The nanobody covered a largely helical surface of an AsnC family transcriptional regulator from the Terrabacteria group. Helices and their adjoining loops formed a hydrophobic patch of alanine, leucine, methionine and proline, bordered by several acidic side chains. All structures and effects on binding described here were predicted computationally, and none should be taken as an experimental result.

The target sequence was: MITAFVMIQARRELIPETGEAIAELPGVAEVYSVTGEWDLIALLRLTDFEQLDDVVTMGLRKMPGVERTQTFLAFRAYPKKLLEQGFGLGSEAIE

The starting nanobody sequence was: EVQLLESGGGEVQPGGSLRLSCAASGFTYGTLFMSWYRQAPGKQREWVSIITQKGVILYAESVKGRFTISRDNAKNTLYLQMSSLRAEDTAVYYCARLERLGPSPYAPLYLYWGQGTLVTVKP

Predicted starting complex, target first:
């Protein structure tokens, strides 16, 4: 499983609709409106790099509200272990 | 293997209306987006409108308020109602569908195109 974060600059008048449309793409887990330079961030969970190229090229960049994207490929996750013990976030220890 | 056929193009006076249709046939594992594009003589193909599987609709700024995209999923047909037509809208109009190529939700995607239908807005 590959995780990527795609930063999206979108036309201001289309941001909500663009976010909703992006969320329908395969491999997109979540889409957030954010502050700062970028308008949206999409969290992608994918099976391989070919799917990443597919979703970005055929989905995101074809989306009419999308003006610019920047993709960050995640190499490693650092999940929070302490929540597993006391707060029921529900899975086994990471190790 | 998806085939798309546009119809409804023709000549129209400025300010007139046309309704384009795009009938799809062939097998599909799932359609993500249905869209209209256009290409004016000597120009690059440009996006016009998109409707998603869940019904989210976007328009290019140049057609917003004048064009309406819609679909009939039972008939596997996409529509573009065009009104207040201008000379700048003269183009070959293409429908396109982004399709999943396999049963997995993560299967590769492919963008199918129709052959186009000509819209001419008279001077």
């Amino acid at each position: 499983m590959i995780t990527a974060f795609v930063m999206i600059q979108a036309r201001r008048e289309l941001i909500p609709e663009t976010g909703e449309a992006i969320a329908e793409l395969p491999g997109v887990a979540e889409v957030y409106s954010v502050t700062g330079e970028w308008d949206l961030i999409a969290l992608l969970r994918l099976t391989d790099f070919e799917q990443l190229d597919d979703v970005v090229t055929m989905g995101l960049r074809k989306m009419p509200g999308v003006e610019r994207t920047q993709t960050f490929l995640a190499f490693r996750a650092y999940p929070k272990k302490l929540l597993e013990q006391g707060f029921g976030l529900g899975s086994e220890a990471i190790e | 293997e998806v085939q798309l056929l546009e119809s409804g193009g023709g000549e129209v006076q400025p300010g007139g209306s046309l309704r384009l249709s795009c009938a799809a046939s062939g097998f599909t594992y799932g359609t993500l987006f249905m869209s209209w594009y256009r290409q004016a003589p000597g120009k690059q193909r440009e996006w016009v409108s998109i409707i998603t599987q869940k019904g989210v609709i976007l328009y290019a700024e140049s057609v917003k308020g004048r064009f309406t995209i819609s679909r009939d999923n039972a008939k596997n047909t996409l529509y573009l109602q065009m009104s207040s037509l201008r000379a700048e809208d003269t183009a070959v109009y293409y429908c396109a569908r982004l399709e999943r190529l396999g049963p997995s939700p993560y299967a590769p995607l492919y963008l199918y195109w129709g052959q186009g239908t000509l819209v001419t807005v008279k001077p």

Residues were numbered sequentially along each chain, without an antibody numbering scheme. In the starting model, binder L32 and F33 of CDR1 rested on target L25, P26 and M63, while binder W47 and I50 met target P64. CDR2 ran along a helix, with binder T52, Q53 and K54 hydrogen bonded to target E24. CDR3 reached target P26, T47, Q51, D54 and M58. Each mutant was built on the current lead, initially this design, and compared with it.

The first mutant combined Q53L and K54L in CDR2, and computed binding went down sharply. Both original residues had made backbone hydrogen bonds to target E24, and the lysine had also lain against that glutamate. The mutant could not be placed reliably on the target, so its contacts were unknown. Adjacent leucines may have been poorly suited to this acidic edge, although the pairing did not separate their effects.

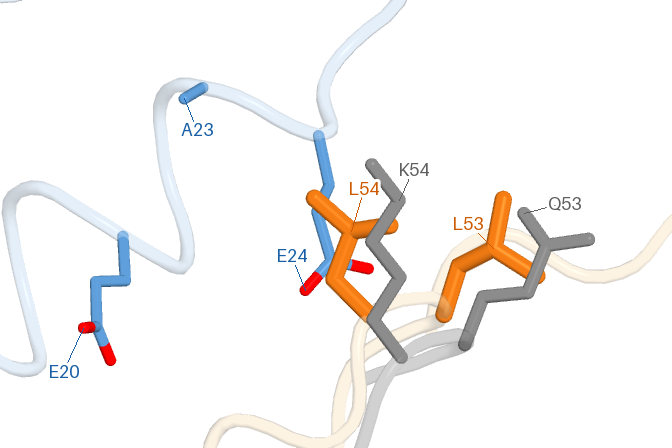
Q53L and K54L overlaid on the earlier design's pose near target E20, A23 and E24, with old side chains in gray, new ones in orange and target residues in blue. The close-ups each come from a single predicted structure, whose polar contacts are dashed; some don't hold up in repeat predictions, and the text doesn't count them.

K54L alone was also expected to reduce affinity greatly, and it was not kept. No dependable binding geometry emerged. Leucine can form the same backbone hydrogen bonds as lysine, so the likelier loss was the positively charged side chain beside target E24. This substitution was enough to produce a large decline without any change at position 53.

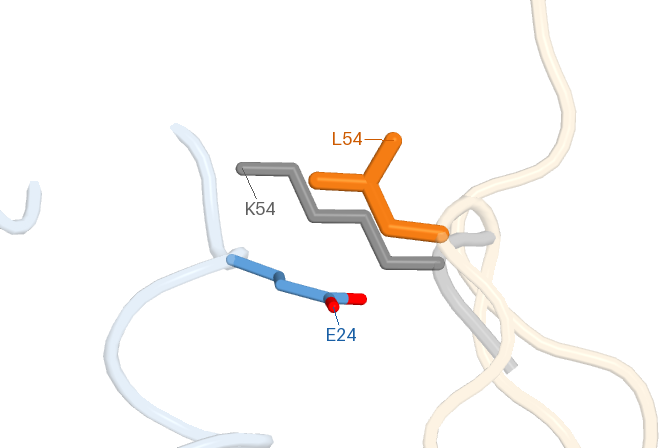
K54L beside target E24.

Q53R left computed binding essentially unchanged, and the starting design remained the current lead. Arginine kept the backbone hydrogen bond that glutamine had made to target E24 and added no contact. The position appeared to work through its main chain, so an extra positive charge near the acidic edge brought no evident benefit.

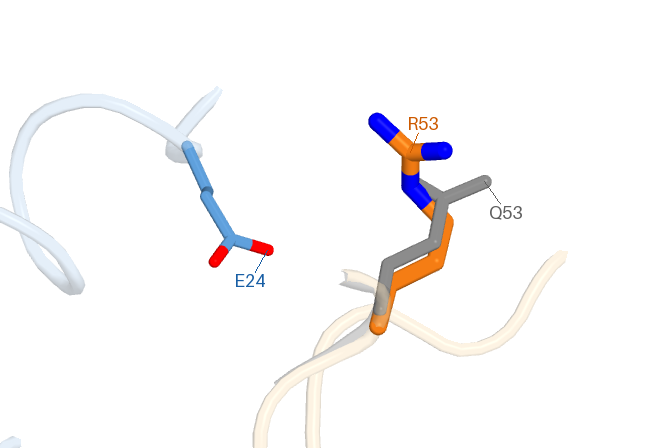
Q53R beside target E24.

In CDR1, F33W was expected to enhance affinity. Phenylalanine had contacted target L25 and M63, and tryptophan kept these while extending to G59 and K62. The larger indole ring probably covered the hydrophobic patch more fully, helped by the room that a glycine leaves on a helix surface. Although binder L58 lost its contact with target T18, the mutant became the current lead.

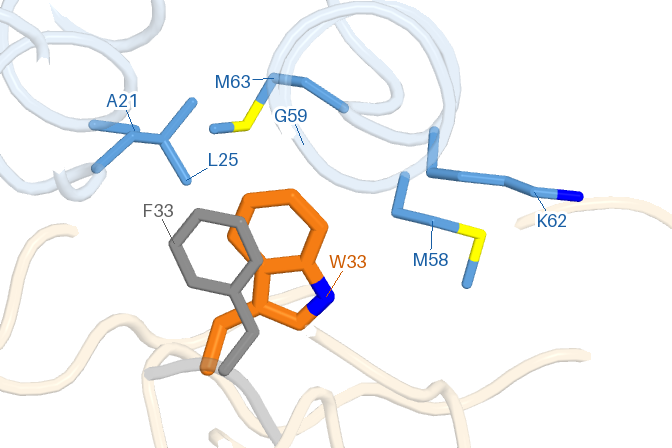
F33W among target A21, L25, M58, G59, K62 and M63.

The V56A mutant underperformed badly in silico and was set aside. This CDR2 valine had rested against target E17 and E20, and with alanine the complex had no well-defined arrangement. Glutamates offer a nonpolar stretch of side chain beneath their charged tips, which a branched valine could plausibly cover and a lone methyl group could not.

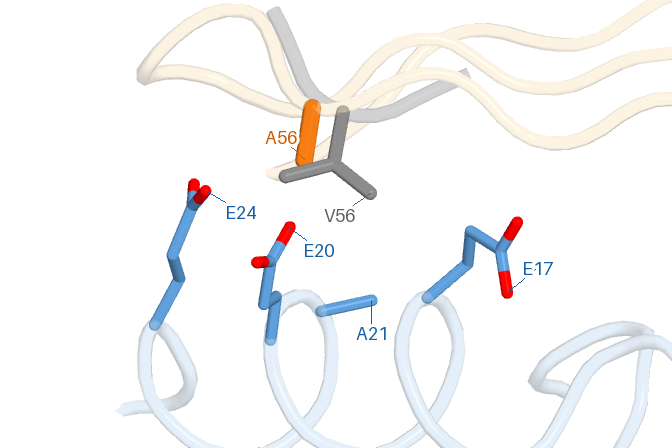
V56A near target E17, E20, A21 and E24.

With R100L in CDR3, computed binding went down, so arginine was retained. Neither side chain held a persistent contact with the target, but binder W33 lost its packing against target L25, as did binder L109 against target P26. The effect therefore seemed indirect, perhaps arising from a change in loop shape or from the removal of positive charge facing an acidic target.

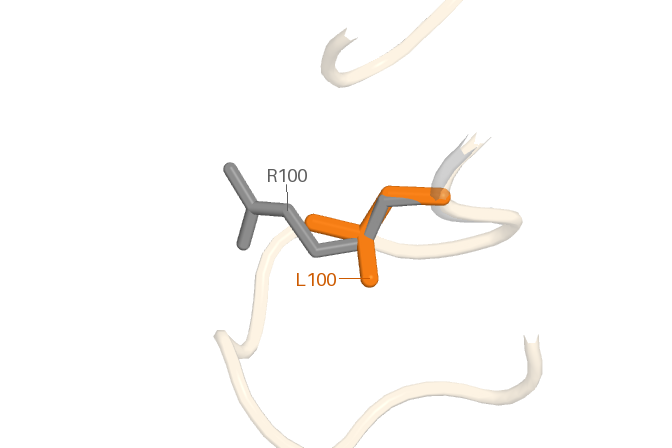
R100L, with no target residue near enough to be drawn.

I57T, in CDR2, was expected to give a much weaker binder and was not adopted. Isoleucine had only grazed target E17, yet the threonine mutant could not be positioned with confidence. So marginal a contact did not explain the decline. The isoleucine may instead have supported the strand that presented binder V56 and L58 to the target.

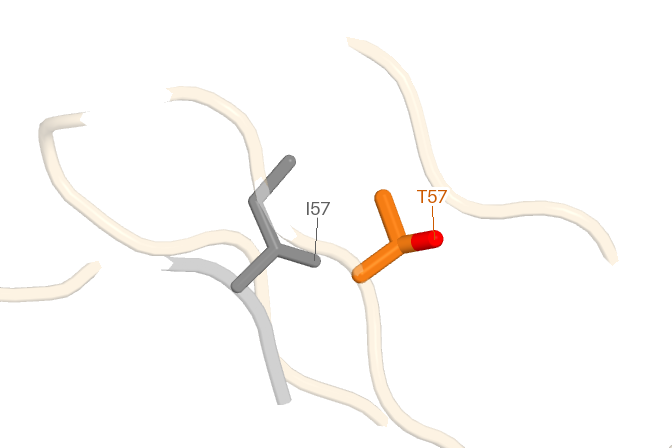
I57T, with no target residue within drawing range.

The CDR3 substitutions Y106P and L111W together raised computed binding substantially. Tyrosine had lain against target T47 and Q51, whereas proline met D48 and Q51. Binder L111 had only brushed target M58 and K62 in the current lead, but tryptophan hydrogen bonded to the M58 backbone and packed against K62. Binder W33 meanwhile gave up K62 and gained packing against target A21 and a hydrogen bond to its backbone.

An indole offers both a broad nonpolar face and a hydrogen bond donor, which may have suited the exposed backbone here, and proline may have stiffened the loop. Neither substitution was examined alone, and both were carried forward alongside W33.

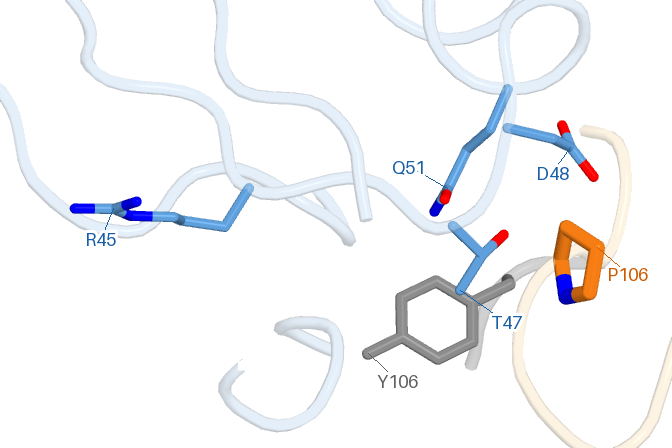
Y106P near target R45, T47, D48 and Q51.

A mutant carrying L32V in CDR1 and R100W in CDR3 underperformed the current lead by a wide margin in silico. The shorter valine lost leucine's contact with target P26, while tryptophan, unlike arginine, settled onto target E24, L25 and P26. Binder W33 lost its hydrogen bond to target A21 and its contact with G59, engaging E24 instead, and binder L109 gained target V55. The new contacts may have come at the cost of a better position for W33. Neither substitution was kept.

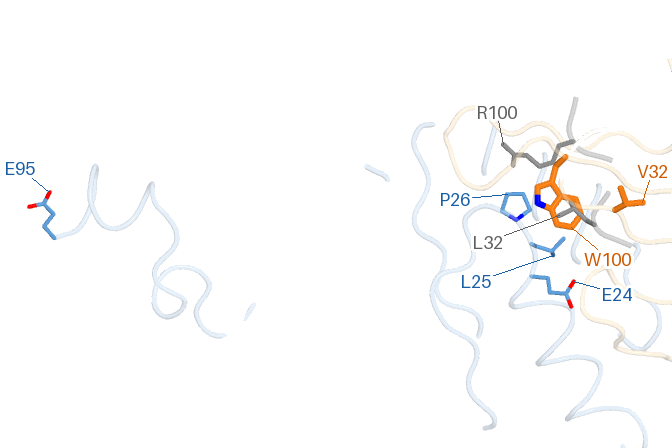
R100W and L32V with target E24, L25, P26 and E95.

Pairing Y59W in CDR2 with L98V in CDR3 was expected to reduce affinity markedly, and the pair was discarded. Tryptophan turned a glancing contact with target L14 into firm packing, but valine lost leucine's light contacts with target L25, M58 and G59. Binder W33 also lost both its packing and its hydrogen bond at target A21. L98 may have buttressed that ring, although a penalty from Y59W could not be excluded.

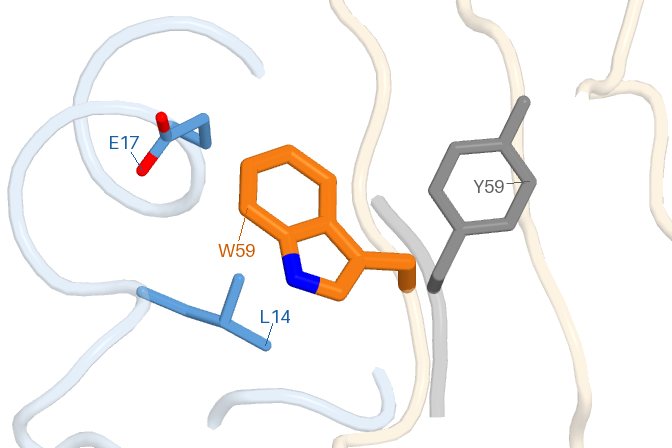
Y59W beside target L14 and E17.

K54L was then introduced into the current lead, now bearing W33, P106 and W111, and computed binding fell steeply. Lysine had still packed against target E24 and made its backbone hydrogen bond, whereas the leucine mutant had no reliable placement. The gains in CDR1 and CDR3 apparently could not compensate for the loss of this lysine.

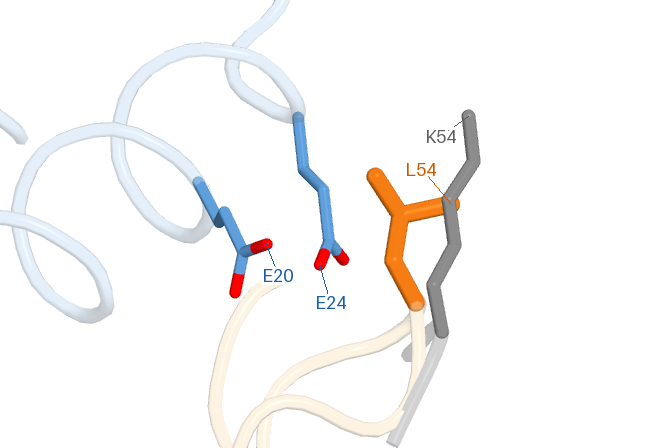
K54L overlaid on the earlier design's pose near target E20 and E24.

At the base of CDR2, I50L outperformed the current lead in silico and was carried forward. Isoleucine had contacted only target P64, while leucine reached M63 as well. The two side chains are equal in size and similarly hydrophobic, so the gain probably came from shape, with leucine branching farther from the backbone and fitting this target loop more closely.

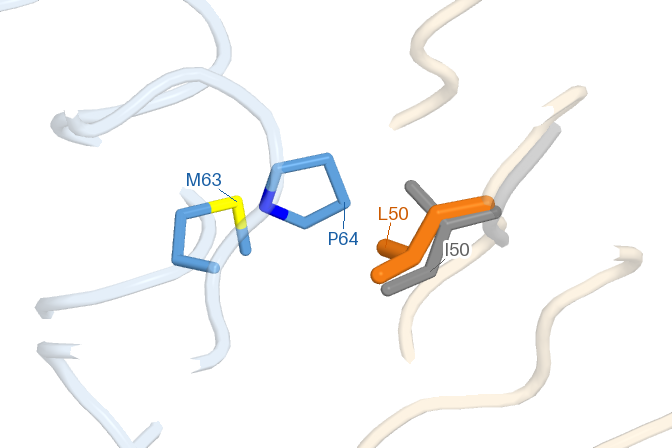
I50L against target M63 and P64.

The reversion L50I, combined with Y110L in CDR3, was expected to yield a weaker binder and was not retained. Isoleucine kept target P64 but lost M63, and position 110 only skimmed target M58 with either side chain. The result agreed with the preference for leucine just seen at position 50, leaving the contribution of Y110L uncertain.

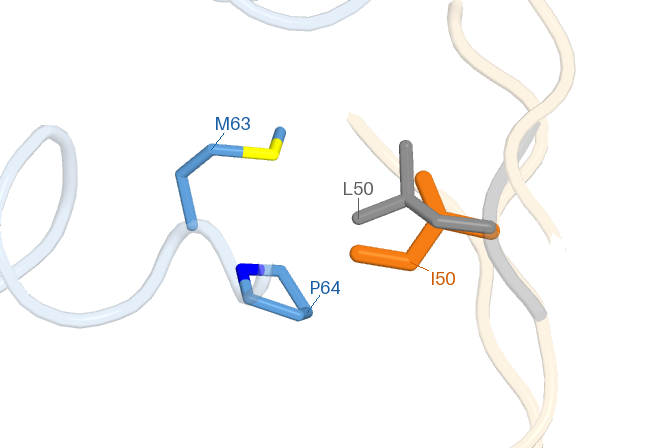
L50I against target M63 and P64.

L50P brought computed binding down severely, and leucine stayed in place. Proline still touched target P64 but no longer M63, and the hydrogen bonds from binder W33 to target A21 and from binder L109 to target D54 disappeared. Proline lacks an amide hydrogen and fits poorly within a β-strand, so it may have distorted the scaffold beneath the binding loops.

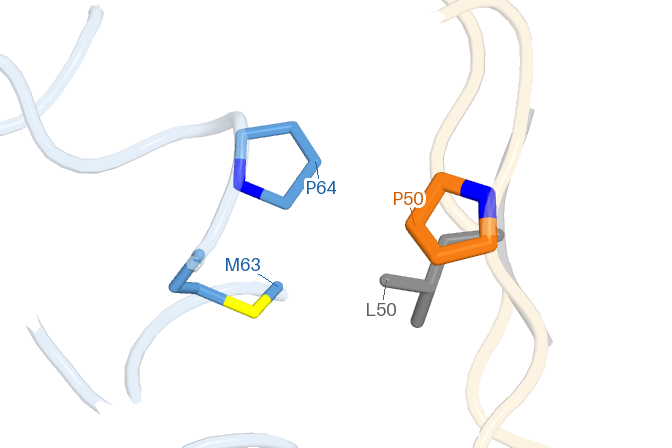
L50P against target M63 and P64.

The CDR3 mutant with L98F and L109Y underperformed in silico and did not replace the current lead. Phenylalanine packed against target M58 and G59, which leucine had scarcely reached. Tyrosine kept target P26 but lost the packing and backbone hydrogen bond at D54. Binder L32 shifted from target P26 to E24 and L25, and binder P106 picked up target Q51. Binder W33, however, lost its packing on target A21, and binder W111 its hydrogen bond to target M58. Together the larger rings seemed to crowd their neighbours out of favorable positions.

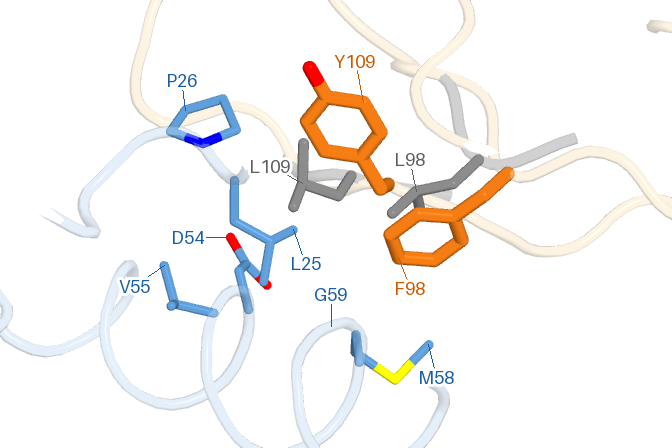
L109Y and L98F among target L25, P26, D54, V55, M58 and G59.

W33S was expected to be a far weaker binder and was dropped. Tryptophan had spanned target A21, L25, G59 and M63 and hydrogen bonded to the A21 backbone, whereas serine made no lasting contact. Taken with the earlier comparison to phenylalanine, this suggested that the patch was best filled by a large aromatic side chain.

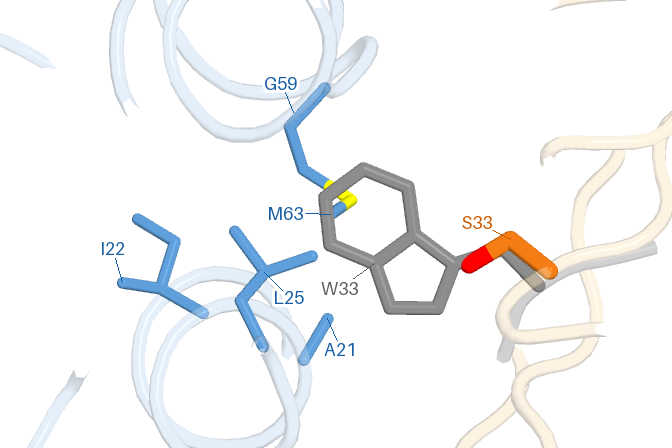
W33S among target A21, I22, L25, G59 and M63.

When R100S and L109T were combined in CDR3, computed binding went down greatly, and neither was kept. Serine lost arginine's faint contact with target P26. Threonine preserved the backbone hydrogen bond to target D54 and also bonded to it through its side chain, but gave up leucine's packing on P26 and D54. Binder P106 gained target T47 and Q51, and binder W111 gained packing on target M58. These additions perhaps failed to offset the lost nonpolar contact, though removing R100 had already been unfavorable on its own.

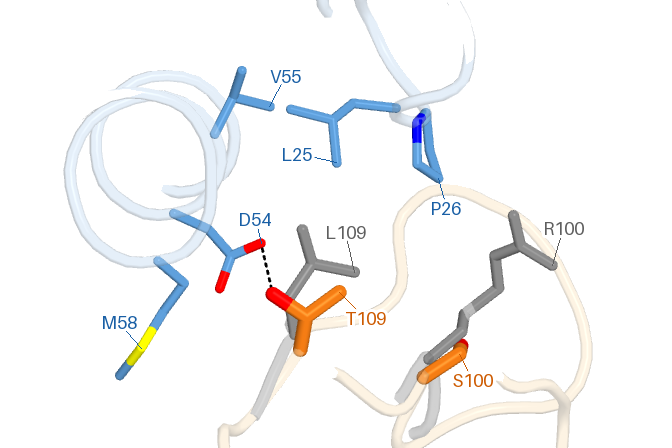
L109T and R100S with target L25, P26, D54, V55 and M58.

The CDR2 pair K54L and V56R underperformed heavily in silico. Lysine had engaged target E24 and valine had covered E17 and E20, but no trustworthy arrangement was obtained for the mutant. An arginine near these glutamates thus did not rescue K54L. Its own effect could not be judged, because K54L alone had caused a large decline.

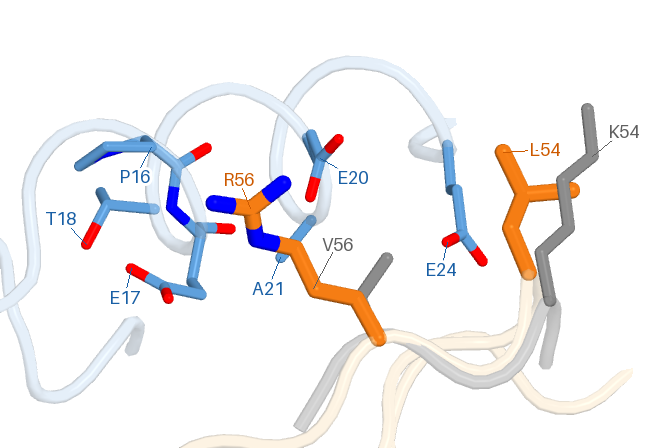
V56R and K54L overlaid on the earlier design's pose near target P16, E17, T18, E20, A21 and E24.

The best design overall carried F33W, I50L, Y106P and L111W. It was expected to be a much stronger binder than the starting nanobody, and its interface was modelled with confidence.

Its sequence was: EVQLLESGGGEVQPGGSLRLSCAASGFTYGTLWMSWYRQAPGKQREWVSLITQKGVILYAESVKGRFTISRDNAKNTLYLQMSSLRAEDTAVYYCARLERLGPSPPAPLYWYWGQGTLVTVKP

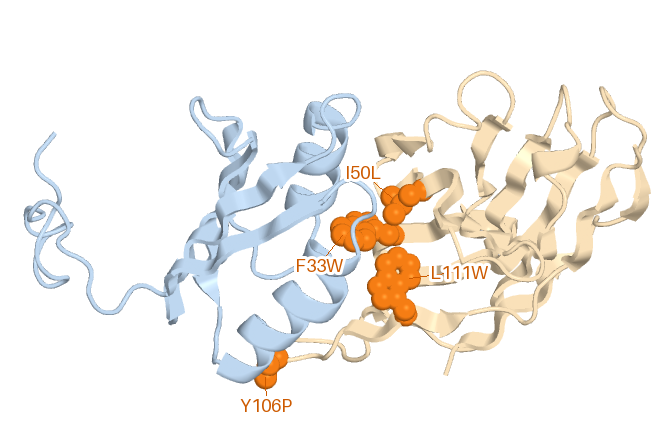
The whole final complex, with the target in pale blue, the binder in pale orange and the side chains that differ from the start as orange spheres.

Taken together, the predictions favored a binder that covered the target's hydrophobic patch while hydrogen bonding to the backbone around it. Tryptophan at binder position 33 did both, spanning target A21, L25, G59 and M63. Tryptophan at 111, favored jointly with proline at 106, played a similar part at target M58 and K62. Leucine was preferred at binder position 50, against target M63 and P64, and the best design retained leucines at 32, 98 and 109, although these were changed only in paired substitutions. Along the acidic edge, the models favored lysine at 54, with T52 and the backbone of position 53 also holding target E24, and valine at 56 against target E17 and E20.

The predictions argued against leucine at binder position 54, small side chains at 33 or 56, and proline at 50. They also disfavored the replacements tried for binder I57 and R100, despite how little these residues touched the target. Added bulk or new contacts did not improve computed binding in mutants that lost the hydrogen bonds made by binder W33, L109 or W111.